# Shaping a nanobody against a CRM domain

The target surface here is a patch of helices, strands and loops, where oily side chains lie among charged and polar ones. It belongs to a CRM domain of chloroplastic CRS2-associated factor 1 from *Arabidopsis thaliana*. The binder is a 119-residue nanobody, whose framework carries the recognition loops CDR1, CDR2 and CDR3.

Target sequence: EGLTRQEATNMRRKGRELMPICKLGKNGVYCDLVKNVKEAFEVCELVRIDCQGMKGSDFRKIGAKLKDLVPCVLVSFENEQILIWRGREWKSSLTTP

Starting nanobody: EVQLVESGGGLVQPGGSLTLSCAASGFTFSRYFMAWYRQAPGKKRELVAGITPKGNANYMDSVKGRFTISRDNAKNSVYLQMNSLRAEDTAVYYCAAQGTRSLEITHYWGQGTLVTVSS

In silico complex, binder last:
Amino acid sequence: EGLTRQEATNMRRKGRELMPICKLGKNGVYCDLVKNVKEAFEVCELVRIDCQGMKGSDFRKIGAKLKDLVPCVLVSFENEQILIWRGREWKSSLTTP
Amino acid sequence: EVQLVESGGGLVQPGGSLTLSCAASGFTFSRYFMAWYRQAPGKKRELVAGITPKGNANYMDSVKGRFTISRDNAKNSVYLQMNSLRAEDTAVYYCAAQGTRSLEITHYWGQGTLVTVSS
């Protein structure tokens, strides 16, 4: 799942223009967040999550948990915001070939 | 032209209720995440509640159980029912939309509606 340097730079640039789709509380990842992220990926390539008030390595744990529950790529953490990408081989869960 | 027009703000006593509405036009509403943000004087704008195209809601911790976001895709409208209002809920509330048109990310903001909770 390696991002190229150019891909990562482009995604971080786009991510600064995003508004967050949801906000994490102290309890971290839970069912409603997972649903929100999965539905976000149906209409957005990149998703930003607001983690204001959370610090340090907690973001890595949150990113790891999200990747276990939703196929995605962690792009960055910046200013208490998590930026995730739906991935190169993403397929709609609502579409059949 | 894209427009998001908020309404329903006003002055209300602690413990009271208000319903905010946001009428949207100029884009394919059903393909967008809708959200309510708020900004109190001297504070950062913060996400209050968001709702996915399919109607799945998310709330900041301090409003869970008191606020309900909903959407009506047929009316291109999103709502925020605010109950058990507290002084700390005083802010300008903004309707916002985010989605993609093809591969480009788009976002839109309303003008804001003021909610004042005071006795």

All structures and binding outcomes here are computed, and would need experiments to confirm them. Each candidate is built on the current lead, the best design so far, and ranked against it. Numbering runs sequentially along each chain, not by an antibody scheme.

## Candidate 1: T100V

Variant T100V behaves as an improved binder in the predictions and becomes the current lead. The starting design cannot be placed reliably on the target, so there are no old contacts to compare. In CDR3, the new Val100 makes a backbone-to-backbone hydrogen bond with target Val43 and rests against target Cys44 and Glu45. Valine swaps threonine's hydroxyl for a methyl group, which is probably easier to bury here.

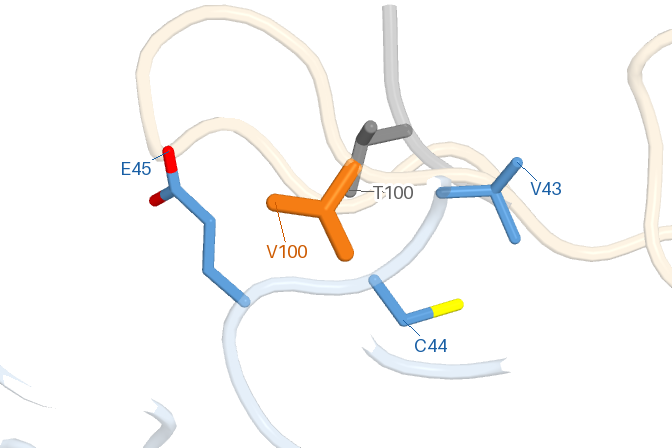
T100V beside target Val43, Cys44 and Glu45, with the old side chain gray, the new one orange and target residues blue. Only one of the repeated predictions is pictured each time, with dashes for its possible hydrogen bonds; the description keeps to bonds found in a majority of the models.

## Candidate 2: F33W and S102D

For predicted binding, F33W with S102D is harmful. In the current lead, Phe33 of CDR1 lies against target Ile21, and Ser102 of CDR3 grazes target Glu45. The variant has no dependable placement. Aspartate might repel that glutamate, but the replacements are not tested separately.

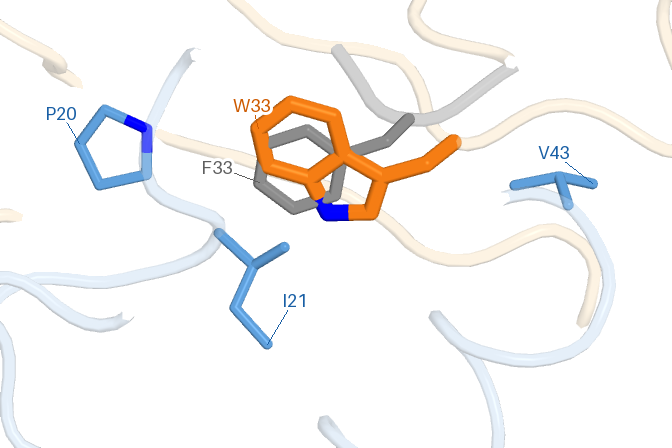
F33W with target Pro20, Ile21 and Val43.

## Candidate 3: F33W and G99A

As a result of F33W and G99A, predicted affinity rises sharply, and both are carried forward. The larger Trp33 keeps the contact with target Ile21 and adds target Met19. In CDR3, Ala99 only brushes target Val43 and Cys44, as glycine does, while binder Asn58 gains a hydrogen bond to target Asn36. Broader hydrophobic coverage and a stiffer loop could both contribute. Tryptophan is evidently acceptable here, which casts more suspicion on S102D.

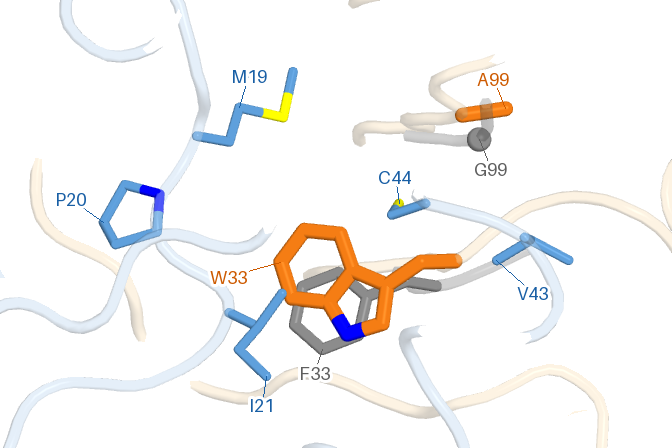
F33W and G99A with target Met19, Ile21, Val43 and Cys44.

## Candidate 4: W33Y and R101P

With W33Y and R101P, modelled binding parallels the current lead, which stays. Tyr33 gives up target Met19 but hydrogen-bonds to target Asn36 and the Ile21 backbone. Binder Asn58 loses its bonds to those same partners, suggesting an even trade. In CDR3, Pro101 is as peripheral as arginine, skimming target Val43 and Glu45.

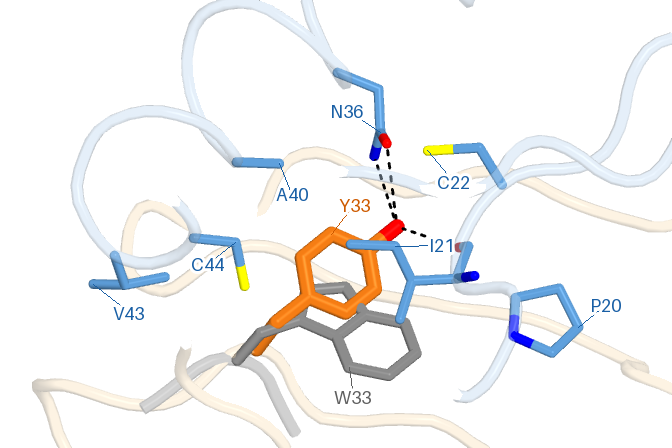
W33Y with target Ile21, Asn36 and Ala40.

## Candidate 5: N56S and H107K

Together, N56S and H107K are predicted to render the binder more potent, and both join the current lead. In CDR2, Asn56 simply leans on target Lys35 and Glu39, whereas Ser56 hydrogen-bonds to that glutamate through both backbone and side chain. In CDR3, Lys107 repeats histidine's contacts, bonding to the target Glu17 backbone and touching target Met19. A small hydroxyl suits a carboxylate, making serine a plausible explanation, though neither replacement is isolated.

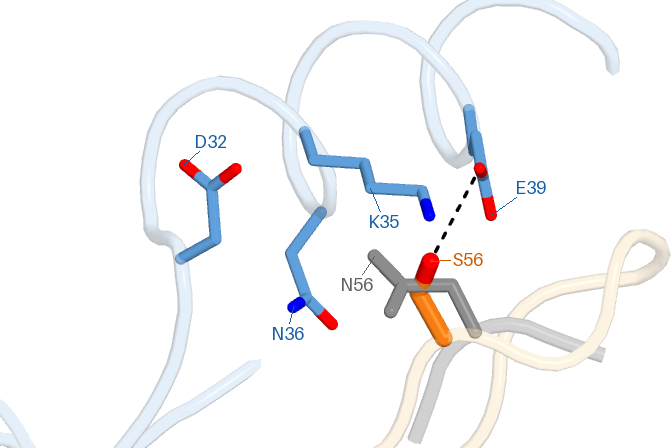
N56S with target Lys35, Asn36 and Glu39.

## Candidate 6: R101H

The calculations indicate that R101H is neutral toward complex formation, so it is not kept. Arginine scarcely reaches target Val43 and Glu45, and histidine grazes only the latter. The side chain seems to contribute little.

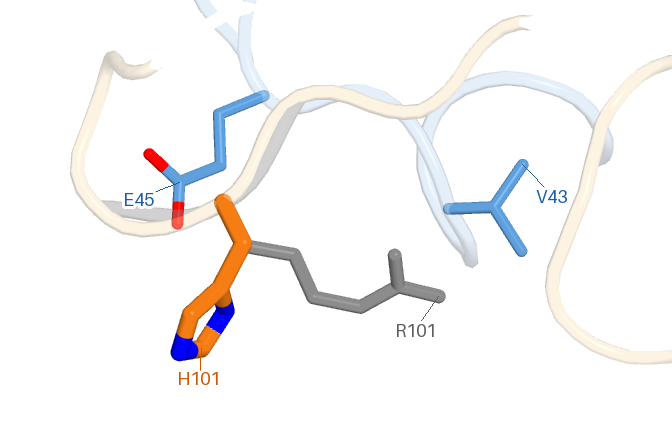
R101H with target Val43 and Glu45.

## Candidate 7: W33Y and N58F

The variant carrying W33Y and N58F is modelled as a compromised binder. Tyr33 again loses target Met19. Phe58, in CDR2, spreads over target Pro20 through Lys23 and Tyr30, but cannot supply asparagine's hydrogen bonds to target Asn36 and the Ile21 backbone. Framework Trp109 also loses target Met19. The added packing apparently fails to cover these losses.

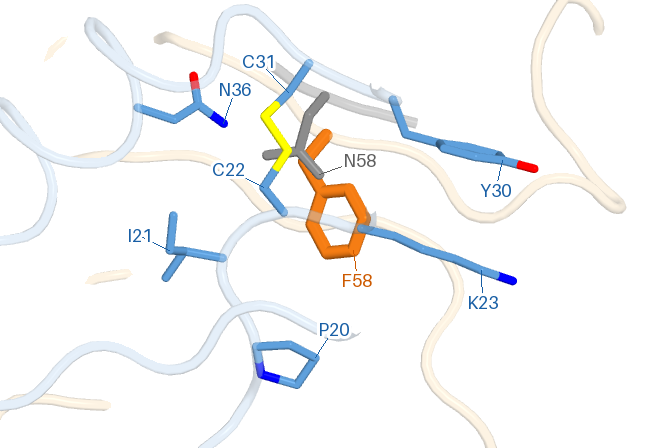
N58F with target Pro20 through Lys23, Tyr30 and Asn36.

## Candidate 8: K54R

For computed binding, K54R is inconsequential. This CDR2 residue lies against target Glu39 and Leu94 as either lysine or arginine. Arginine adds a hydrogen bond to the target Thr95 backbone with no evident net benefit, so lysine stays.

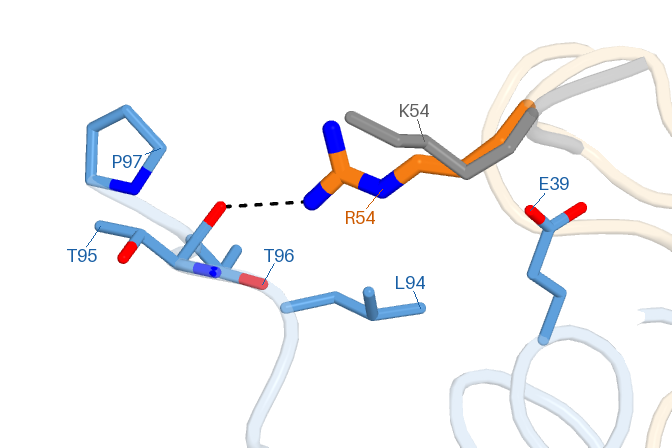
K54R with target Glu39, Leu94 and Thr95.

## Candidate 9: K54G

As a result of K54G, predicted affinity is neither gained nor lost. Glycine drops the contact with target Leu94 and hardly meets target Glu39. The current lead keeps its lysine, but neither the length nor the charge appears essential.

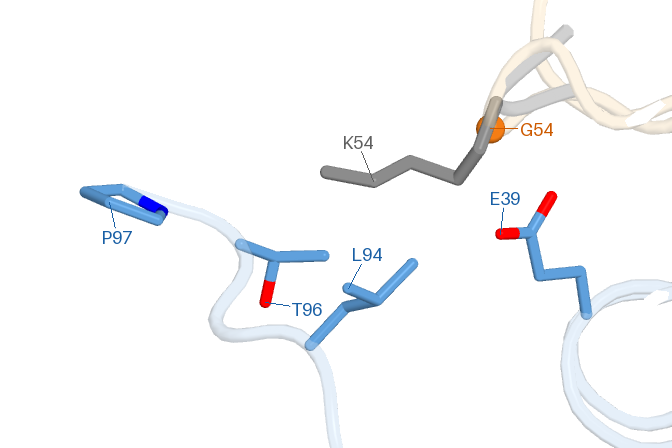
K54G with target Glu39 and Leu94.

## Candidate 10: V100S

The V100S variant's predicted binding underperforms the current lead. Serine preserves valine's backbone hydrogen bonds with target Val43 and Glu45 and still touches target Cys44, so these contacts do not explain the drop. Elsewhere, binder Ser56 and Leu103 lose backbone hydrogen bonds to target Glu39 and Lys14, respectively. As with threonine, a small polar side chain may be costly to bury here.

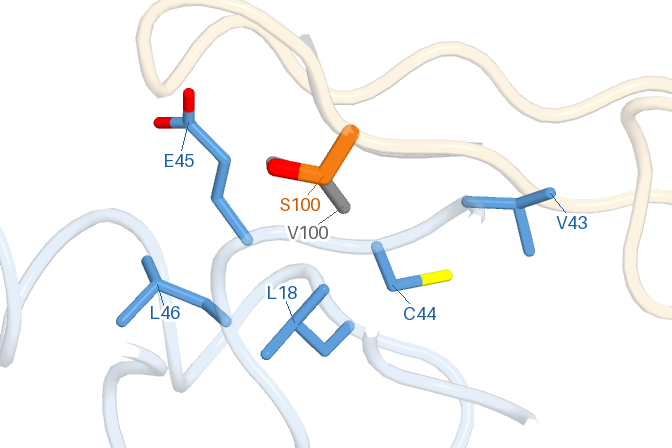
V100S with target Val43, Cys44 and Glu45.

## Candidate 11: S56D

S56D renders the binder far less potent in the predictions. Aspartate gains a salt bridge with target Lys35 and hydrogen bonds with target Asn36. However, it replaces serine's bonds to target Glu39 with a negative charge close to that acidic side chain, and binder Trp33 loses target Met19. Repulsion probably outweighs the gains: a new salt bridge has to be judged along with its neighbors.

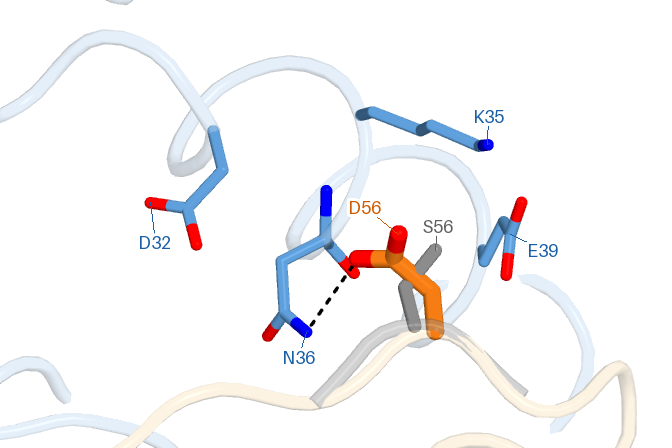
S56D with target Lys35, Asn36 and Glu39.

## Candidate 12: A57N and L103V

The calculations indicate that A57N with L103V disfavors complex formation. In CDR2, Asn57 turns a glancing contact with target Asn36 into a backbone hydrogen bond. In CDR3, Leu103 nestles among target Met11, Lys14 and Leu46, with backbone bonds to target Lys14 and Glu45, while Val103 retains only the methionine contact. Valine's shorter reach is the likelier cause, though it is not tested alone.

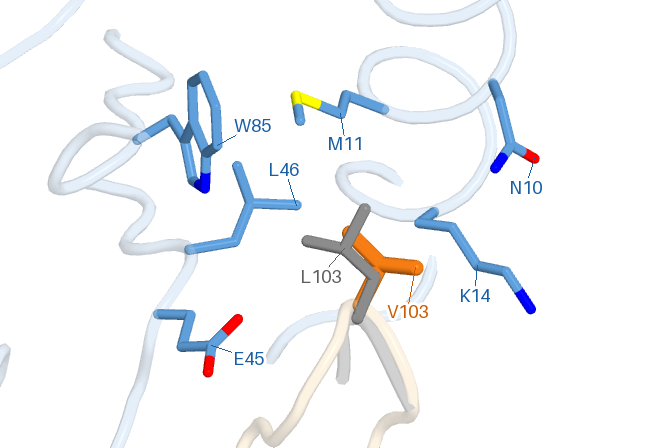
L103V with target Met11, Lys14, Glu45 and Leu46.

## Candidate 13: N58L and V100Y

The variant with N58L and V100Y is predicted to be equivalent to the current lead, and is not adopted. Leu58 exchanges asparagine's hydrogen bonds for packing that includes target Tyr30 and Leu33. Tyr100 keeps valine's backbone bonds and extends to target Lys14, Leu18 and Leu46. Both may be tolerated, or a gain at one may mask a loss at the other.

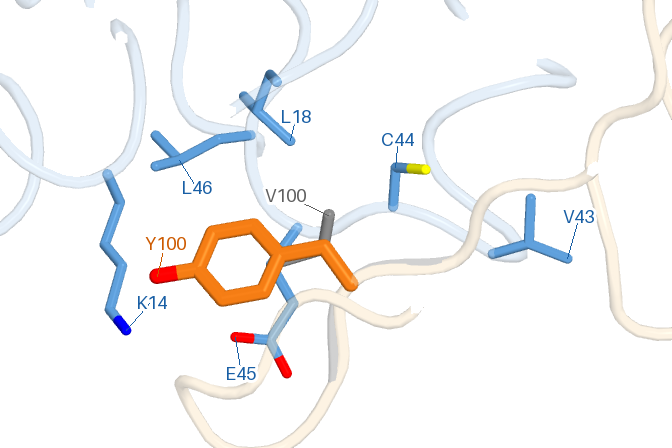
V100Y with target Lys14, Leu18 and Val43 through Leu46.

## Candidate 14: A57L and R101V

For modelled binding, A57L with R101V makes little difference, and neither is kept. Leu57 gains a backbone hydrogen bond to target Asn36 as binder Asn58 loses its bond to that residue. Val101, like arginine, remains at the fringe of target Val43 and Glu45.

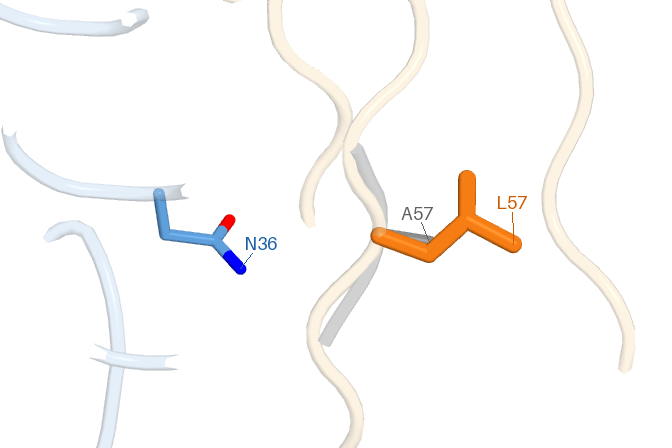
A57L with target Asn36.

## Candidate 15: K54H and Q98F

As a result of K54H and Q98F, much of the predicted affinity is lost. In the current lead, Lys54 touches target Glu39 and Leu94, while Gln98 of CDR3 lies against target Met19 and hydrogen-bonds to its backbone. The variant cannot be positioned with confidence. Since position 54 accepts arginine and glycine, suspicion falls on phenylalanine, whose ring cannot make glutamine's bond, although histidine may contribute.

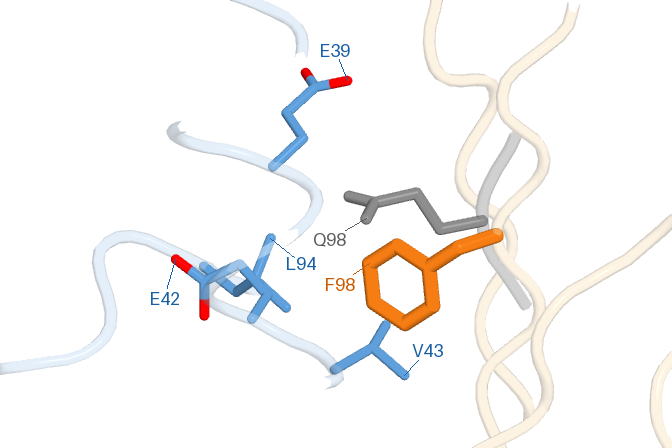
Q98F, with the old binder laid onto the new pose, and target Glu39, Glu42, Val43 and Leu94.

## Candidate 16: R101P

The R101P variant's computed binding matches the current lead, which stays. Proline, like arginine, only skirts target Val43 and Glu45. Its neutrality alone suggests that W33Y is also roughly neutral in candidate 4, and hence that N58F may be the larger problem in candidate 7.

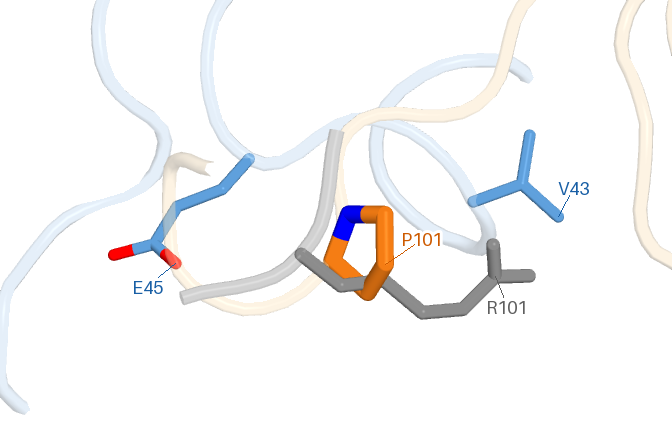
R101P with target Val43 and Glu45.

## Candidate 17: A57E and A99L

A57E and A99L are predicted to render the binder slightly less potent. Glu57 adds a backbone hydrogen bond to target Asn36, and Leu99 presses on target Val43, which alanine only brushes. Meanwhile, binder Leu103 and Ile105 lose packing against target Lys14 and Glu17, respectively. Extra bulk may shift CDR3, but the added charge could also matter.

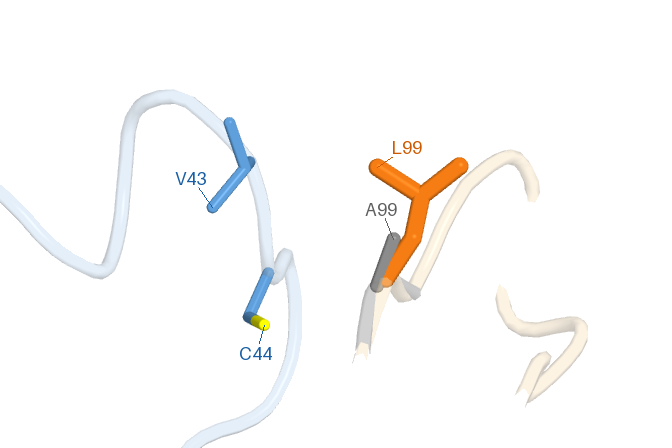
A99L with target Val43 and Cys44.

## The best design: T100V, F33W, G99A, N56S and H107K

Candidate 5 is the overall best. Its predicted binding is far better than that of the start, and its interface is modelled with confidence.

Final nanobody: EVQLVESGGGLVQPGGSLTLSCAASGFTFSRYWMAWYRQAPGKKRELVAGITPKGSANYMDSVKGRFTISRDNAKNSVYLQMNSLRAEDTAVYYCAAQAVRSLEITKYWGQGTLVTVSS

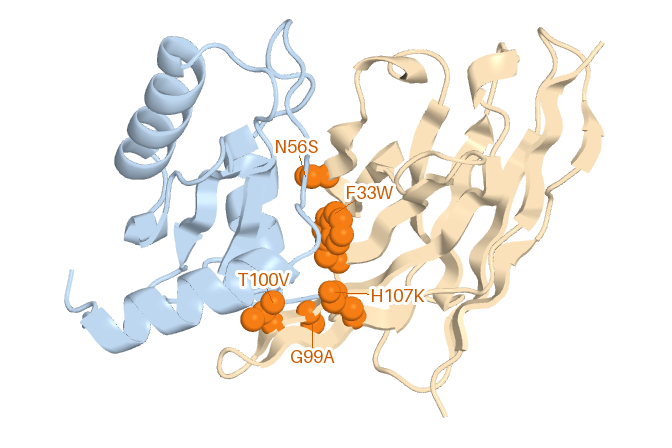
The final complex, with the target pale blue, the binder pale orange and side chains that differ from the start as orange spheres.

## What this target wants from a binder

The predictions favor a CDR3 that pairs its backbone with target Val43 and Glu45. Binder position 100 does better with valine than with serine or threonine, and may have room for tyrosine. Position 103 appears to need leucine's reach toward target Met11, Lys14 and Leu46, while a compact alanine suits position 99.

Target Met19 is a hub, surrounded by binder Trp33, Tyr37, Ala96, Gln98, Lys107 and Trp109. The favored arrangement has an aromatic ring at 33 and side chains at 98 and 107 that can hydrogen-bond to the target's backbone. In CDR2, it has a small, neutral hydrogen-bond donor at 56 facing target Glu39, and asparagine at 58 bridging target Ile21 and Asn36. Binder positions 54 and 101 tolerate varied side chains.

The predictions argue most clearly against aspartate at binder position 56 and small polar residues at 100. On the weaker evidence of paired replacements, they also discourage phenylalanine at 58 or 98, aspartate at 102 and a shorter side chain at 103.